# Designing a minibinder against a DUF4188 protein

The target was a DUF4188 domain-containing protein from Bacilli.

Target sequence: MNQGRYTVLPNESVTVFLIGLHINKWYKVHHWLPVLLAMPPMLSELSKDKSLGCLSYEMLFKYRGVMIVQYWETNEKLLSYAKMPVHLKAWRKFSKKLKHNEAVGFYHETYNVDSHQYENIYINMPDFGLGKALGNEPVSKATHTAKQRLKKHT

Starting binder: MTKVELASDVKAVLKEEYGEKDVEAKMAGATELAEKLSVSELPSFMPMLLKRIMELAMEYANQ

In silico complex, binder last:
Amino acid sequence: MNQGRYTVLPNESVTVFLIGLHINKWYKVHHWLPVLLAMPPMLSELSKDKSLGCLSYEMLFKYRGVMIVQYWETNEKLLSYAKMPVHLKAWRKFSKKLKHNEAVGFYHETYNVDSHQYENIYINMPDFGLGKALGNEPVSKATHTAKQRLKKHT
Amino acid sequence: MTKVELASDVKAVLKEEYGEKDVEAKMAGATELAEKLSVSELPSFMPMLLKRIMELAMEYANQ
Repeated sequence: MNQGRYTVLPNESVTVFLIGLHINKWYKVHHWLPVLLAMPPMLSELSKDKSLGCLSYEMLFKYRGVMIVQYWETNEKLLSYAKMPVHLKAWRKFSKKLKHNEAVGFYHETYNVDSHQYENIYINMPDFGLGKALGNEPVSKATHTAKQRLKKHT
Repeated sequence: MTKVELASDVKAVLKEEYGEKDVEAKMAGATELAEKLSVSELPSFMPMLLKRIMELAMEYANQ
């Protein structure tokens, strides 16, 4: 736990990638569970090789689903990973399980955020989200307000 | 679907994905949780079950 108020200085761009599953028909376990189980190998690969460009991720469990928020260095690295042979093999297996399968939904969203187009605050938090991805620092006089946190800091 | 059918289906899918030996050794917590969950608590138990399954599946993938 980082006691007190912390922030990430917004000097770098970042790509935020949301990816998840929704269980439409919970009783069709044979249809949705294999899709869910295809995600961990890909997440493990990202955790083991930081050079791929995934800085960190957060996993969220919902009533009928899971969402994973991934923080990437660049959109280019995200797209390059998507084209890697090892990933394409996993993706083809995953896509096959989704085909003609109404029991589970799949989605993703990509946000390319320029430097100084984001701000953040963490109070008595462990390393989390963008702070885990980019590193955070204690709030100072220069970063006390949201408006100040958006500004360039030298 | 009944409580018994849910646990049976979860176990069957895990066995197909990981093999019977690894399910008994490494995924038992997920199947046991599915067996213990009350149908009357259905709205609240899905996140708990999904979390447990994903935790064990991540441990398996990280070996």

All structures and binding effects described here were computed, and none was measured.

## Helix 3 and the supporting helices

Trial 1 applied P43L+L50W to the starting binder, the first reference, and predicted binding was greatly reduced. Binder Pro43 had rested on target Tyr63, and binder Leu50 on target Ile23, Trp32 and Gly65. The variant could not be placed reliably, so its contacts were unknown. The bulky tryptophan may have crowded the site, or losing proline may have altered helix 3.

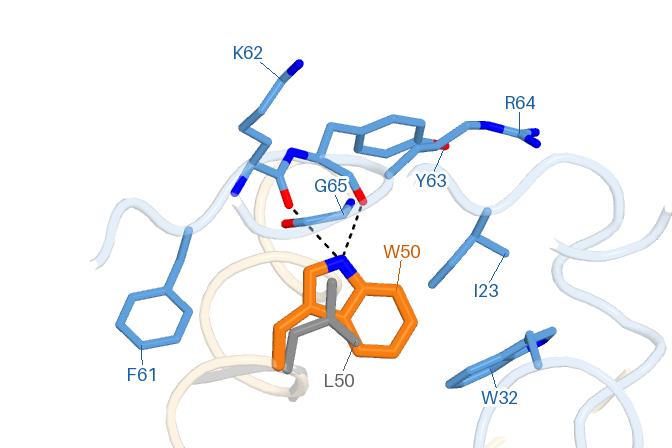
L50W near target Ile23, Trp32 and Phe61 to Gly65, with the old side chain gray, the new one orange and target residues blue. Here and below, any dashes link polar atoms that lie close in one sampled model; the text counts only contacts that most of the models share.

In trial 2, M27L+A28K improved predicted binding and became the reference. Neither helix 2 position touched the target consistently before or after, and binder Met1 lost contact with target Val29. The contacts did not explain the gain, though an effect on the binder's own fold was possible.

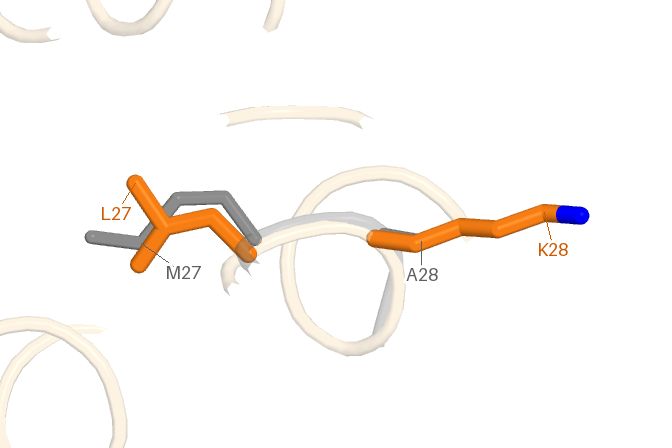
M27L+A28K, with no target residue close enough to be drawn.

## Helix 1 and target Leu37

Trial 3, E17Y+Y18F+K51E, was predicted to be damaging and was dropped. Binder Tyr17 lay against target Leu37 as glutamate had, but Phe18 lost the contact that tyrosine had made there. Binder Glu51 stayed on target Phe61 despite the charge reversal, and binder Leu14 gained target Leu33. The loss at position 18 may have mattered, but it was not tested alone.

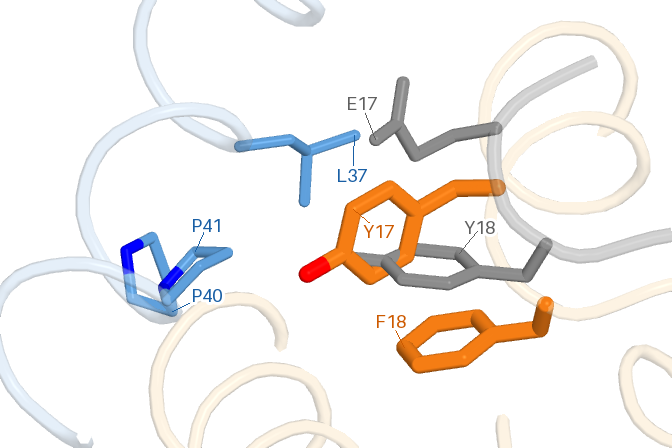
E17Y+Y18F beside target Leu37, Pro40 and Pro41.

With M1F+L14Y in trial 4, predicted binding fell sharply, and the reference stayed. Binder Met1 had packed against target Tyr27, whereas phenylalanine only grazed Tyr27 and Val29. Binder Tyr14 retained target Leu37. New contacts, including a salt bridge from binder Glu17 to target Lys97, did not compensate. Either ring may have fitted less well than the flexible side chain it replaced.

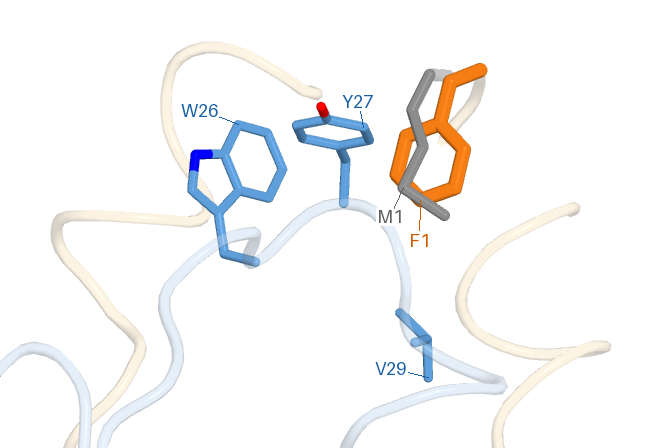
M1F beside target Trp26, Tyr27 and Val29.

Trial 5 introduced K3L+E17Y+E35K, which was predicted to be strongly advantageous and became the reference. Binder positions 3 and 35 had no lasting target contact in either form, while Tyr17 kept target Leu37. Binder Leu6, Val10 and Leu14 gained target Trp26, Val29 and Leu33, respectively, although binder Asp9 lost its hydrogen bond to target His30 and binder Val13 left target Pro34.

Broader hydrophobic packing along helix 1 plausibly helped. E17Y could not take the credit alone, since it had also been part of trial 3.

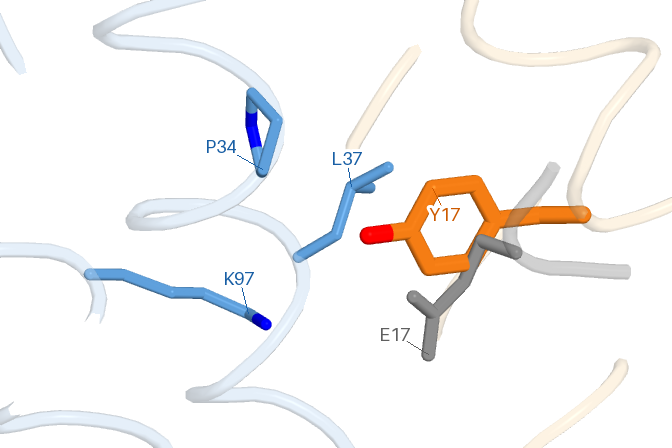
E17Y near target Pro34, Leu37 and Lys97.

## The face from target Trp26 to Pro40

M1L+M46S+M54Q greatly reduced predicted binding in trial 6 and was discarded. Binder Leu1 lost methionine's contacts with target Trp26 and Tyr27, and position 46 exchanged target Tyr63 for Trp26. Binder Met54 had nestled among target Leu36, Pro40, Met59 and Phe61. Glutamine kept most of these neighbours and hydrogen-bonded to the Leu36 backbone, but that may not have repaid the cost of burying a polar amide.

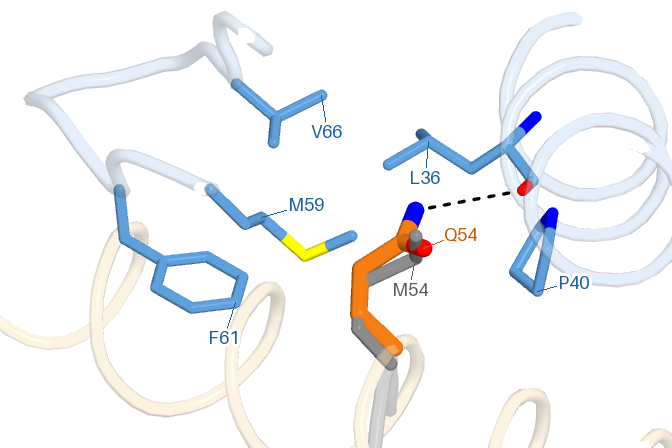
M54Q among target Leu36, Pro40, Met59, Phe61 and Val66.

Predicted binding was essentially unchanged by V39F+Q63S in trial 7, so the reference was retained. Binder position 39 met target Trp26 with either side chain, and position 63 still only brushed target Lys48. Binder Met46 gained target Trp32. Both substitutions lay in loops, which may have had room to adjust.

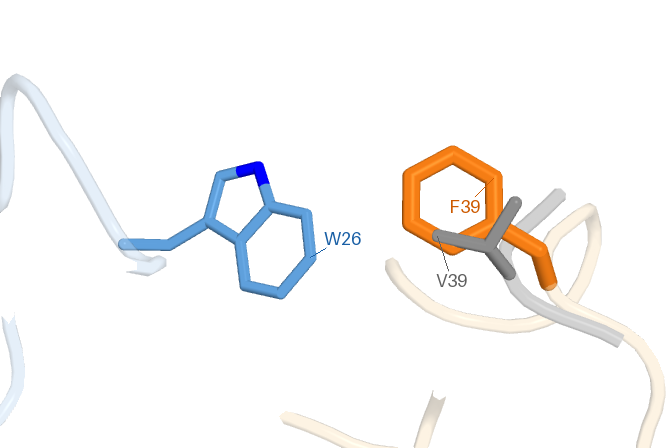
V39F beside target Trp26.

Trial 8 combined L42H+A57M, was predicted to be severely damaging, and was not kept. Binder Leu42 had packed against target Trp26 and Tyr63, whereas the more polar histidine scarcely reached Tyr63. Binder Val39 and Met46 also lost these respective partners. Binder Met57 added target Leu37 to alanine's contact with Pro40. Weaker packing on the aromatic rings, crowding at position 57, or both could have been responsible.

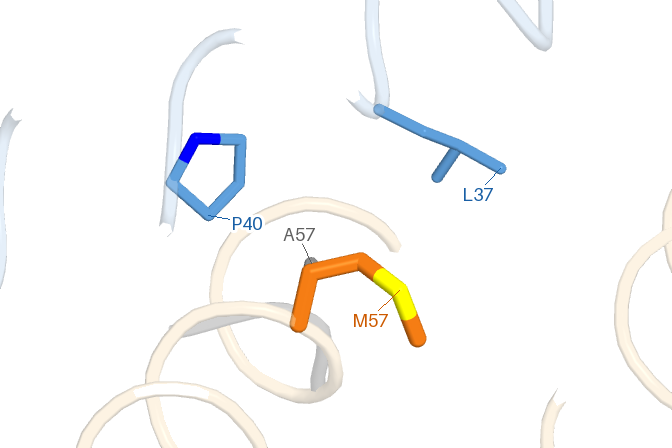
A57M beside target Leu37 and Pro40.

Y17G+P47Y, in trial 9, also reduced predicted binding greatly and was rejected. Binder Gly17 lost target Leu37, and glycine tends to destabilize helices. Binder Pro47 had fitted against target Phe61, Lys62 and Tyr63, but tyrosine retained only Phe61. The binder shifted, and its Met1 and Leu6 left target Trp26, suggesting a disturbance well beyond the substituted sites.

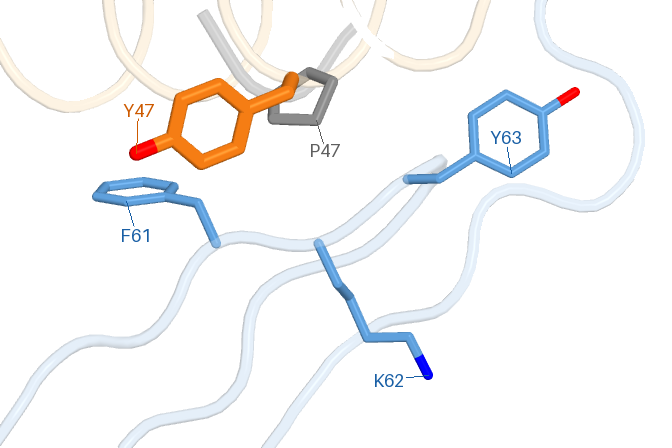
P47Y near target Phe61, Lys62 and Tyr63.

In trial 10, A7M+K51E+Y60K was predicted to be tolerated, without displacing the reference. Binder positions 7 and 60 remained without stable target contacts, while binder Val13 and Tyr17 gained target Pro34. Binder Glu51 packed against target Phe61 as lysine had. That contact probably relied on the hydrocarbon portion of either side chain more than on its charge.

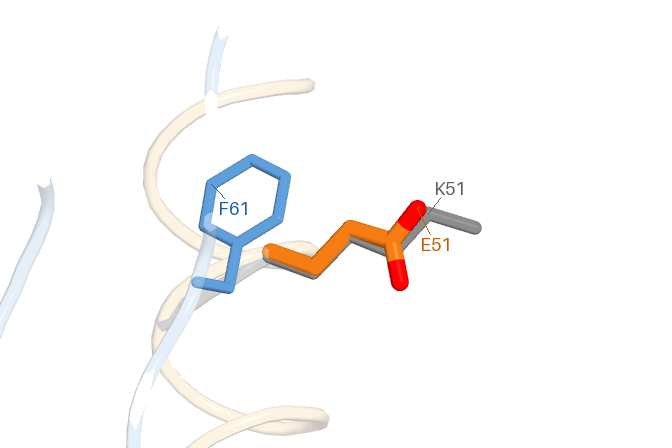
K51E beside target Phe61.

## The pockets around binder positions 50 and 54

Predicted binding was reduced by L50K+M54F in trial 11, and the pair was dropped. Binder Lys50 kept target Gly65 and Val66 and hydrogen-bonded to the backbone of target Lys62 and Tyr63, but gave up leucine's contacts with Ile23 and Trp32. Binder Phe54 added target Met39 and Leu43 to methionine's partners. Lost hydrophobic packing at position 50 or an oversized ring at 54 might have outweighed these additions.

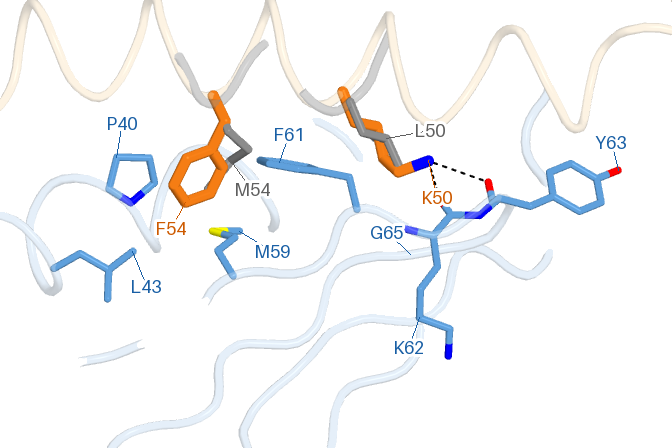
L50K+M54F near target Pro40, Leu43, Met59, Phe61, Lys62, Tyr63 and Gly65.

Trial 12, L14E+I53M+Q63G, was predicted to be severely damaging and was set aside. Binder Leu14 had covered target Leu33 and Leu37, binder Ile53 had met Leu33, and binder Gln63 had just grazed target Lys48. No trustworthy binding arrangement emerged for the variant. Placing a charge against the target's leucines was a plausible but unconfirmed cause.

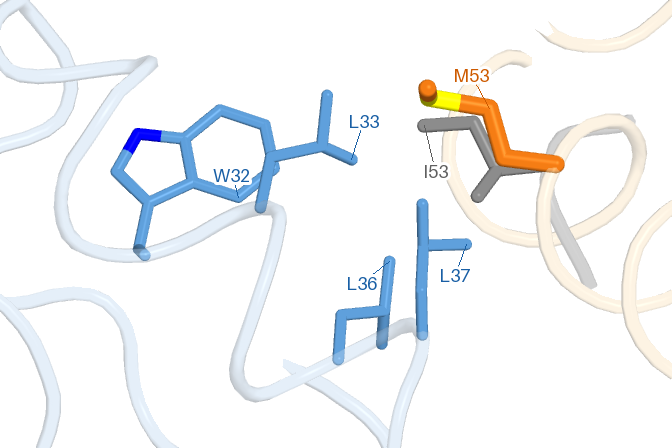
I53M near target Trp32, Leu33, Leu36 and Leu37.

D9E+L42W+M54F reduced predicted binding in trial 13, leaving the reference in place. Binder Glu9 kept target Val29 and added a hydrogen bond to His30, binder Trp42 extended leucine's contacts to target Arg64, and binder Phe54 again reached target Met39 and Leu43. However, binder Leu14 left target Leu33, and binder Ala61 lost target Pro40 and its backbone hydrogen bond to Lys48. Larger side chains may have gained local contacts at the expense of overall fit.

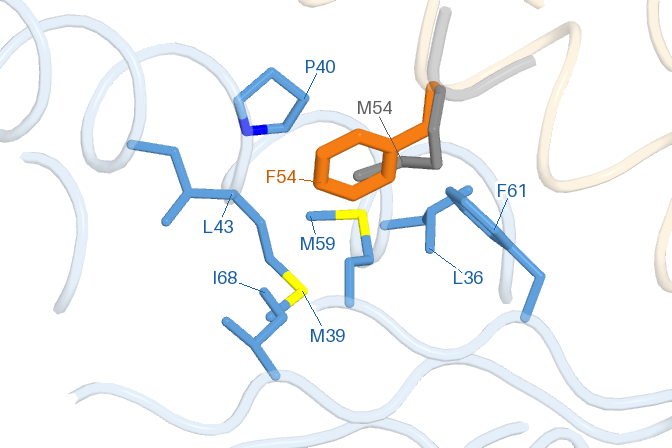
M54F among target Leu36, Met39, Pro40, Leu43, Met59, Phe61 and Ile68.

Trial 14 made L6M+L42R+A57M; predicted binding dropped steeply, and nothing was carried forward. Binder Met6 kept target Trp26 and added Val29, while binder Met57 reached beyond target Pro40 to Leu36 and Leu37. Binder Arg42 lost both of leucine's aromatic partners, and binder Val39 again left target Trp26. As in trial 8, a polar residue at 42 came with methionine at 57, so their effects could not be separated.

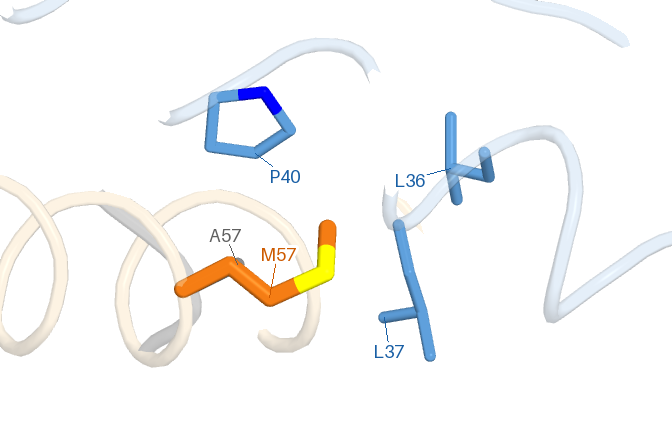
A57M beside target Leu36, Leu37 and Pro40.

M1L+L50Y left predicted binding about the same in trial 15, and the reference stood. This time binder Leu1 preserved methionine's contacts with target Trp26 and Tyr27. Binder Tyr50 kept all of leucine's partners, extended along target Lys62 to Arg64, and hydrogen-bonded to the Tyr63 backbone. Unlike lysine, it retained target Ile23 and Trp32, which may explain the tolerance. The site evidently could accommodate a ring, so bulk alone was an incomplete explanation for trial 1.

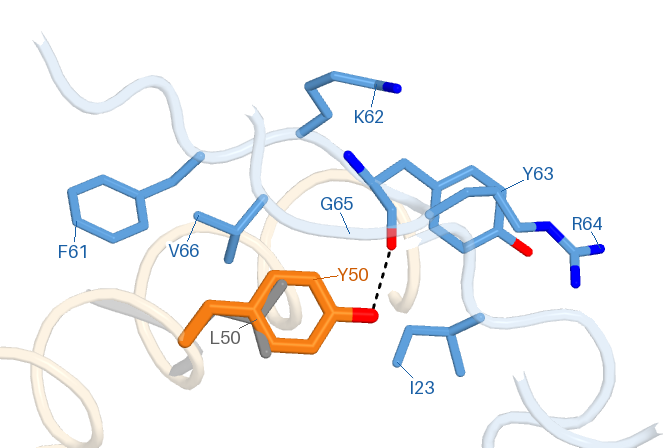
L50Y beside target Ile23 and Phe61 to Val66.

## The target helix from Leu33 to Lys48

In trial 16, Y17F+I53Y was predicted to be highly damaging and was not adopted. Binder Phe17 kept target Leu37 and added Pro34. Binder Ile53 had packed against target Leu33, but tyrosine only skimmed Leu33, Leu36 and Leu37. Binder Leu14 also left Leu33, and binder Ala61 lost its backbone hydrogen bonds to target Ser44 and Lys48. The ring at 53 may have unseated helix 3, although the lost hydroxyl at 17 could also have contributed.

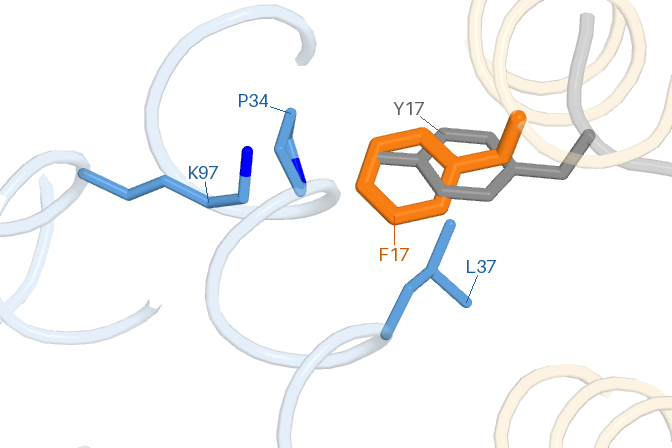
Y17F near target Pro34, Leu37 and Lys97.

Y17V+A57R reduced predicted binding in trial 17 and was discarded. Binder Val17 lost target Leu37, presumably because it was too short. Binder Arg57 kept target Pro40, added Leu37 and Pro41, and hydrogen-bonded to the Leu37 backbone. Yet binder Ala61 lost target Pro40 and its hydrogen bond to Ser44, suggesting that arginine hindered the close approach alanine had allowed.

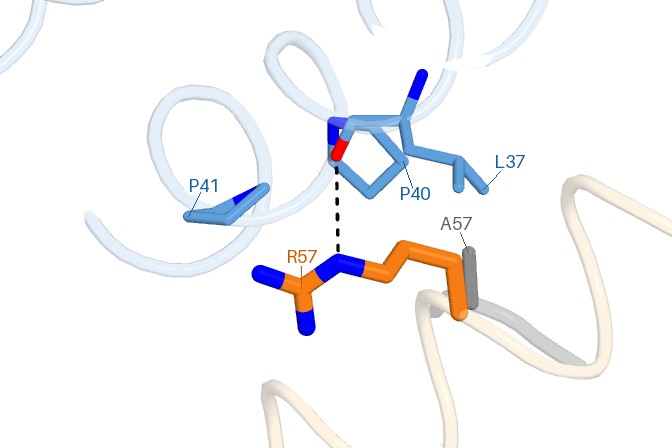
A57R beside target Leu37, Pro40 and Pro41.

## The interface as a whole

The best design came from trial 5 and carried K3L+E17Y+M27L+A28K+E35K. Its predicted binding was greatly improved over the start, and its interface was modelled with confidence.

Final binder: MTLVELASDVKAVLKEYYGEKDVEAKLKGATELAKKLSVSELPSFMPMLLKRIMELAMEYANQ

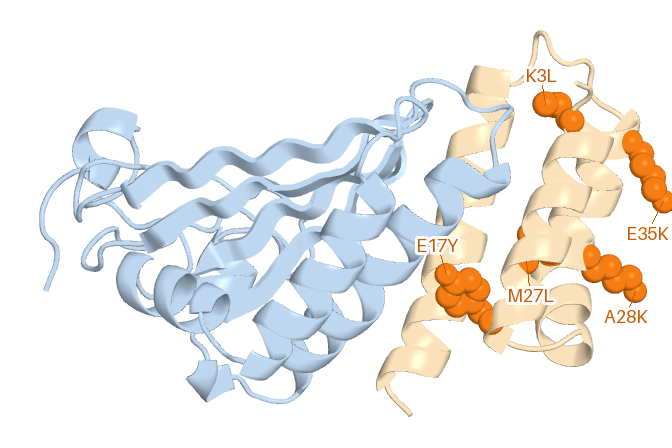
The final complex, with the target pale blue, the binder pale orange and side chains that differ from the start as orange spheres.

The predictions favored a closely fitted, largely hydrophobic face, although no substitution was tested alone. On binder helix 1, they favored aliphatic Leu6, Val10, Val13 and Leu14 against the target surface from Trp26 to Leu37, with Tyr17 reaching Leu37.

On binder helix 3, they favored Leu42 against target Trp26 and Tyr63, compact prolines at 43 and 47 beside Tyr63, and leucine or tyrosine at 50 against target Ile23 and Trp32. Binder Ile53 suited target Leu33, and flexible, nonpolar Met54 suited the pocket of target Leu36, Pro40, Met59 and Phe61. Small Ala57 and Ala61 lay against target Pro40, with the binder's Ala61 backbone hydrogen-bonded to target Ser44 and Lys48.

The predictions argued against polar or charged residues at binder positions 14, 42 and 54, very short ones at 17, rings at 14, 47, 53 and 54, and long side chains at 57. Extra contacts or hydrogen bonds often brought no predicted benefit, especially when existing packing was lost.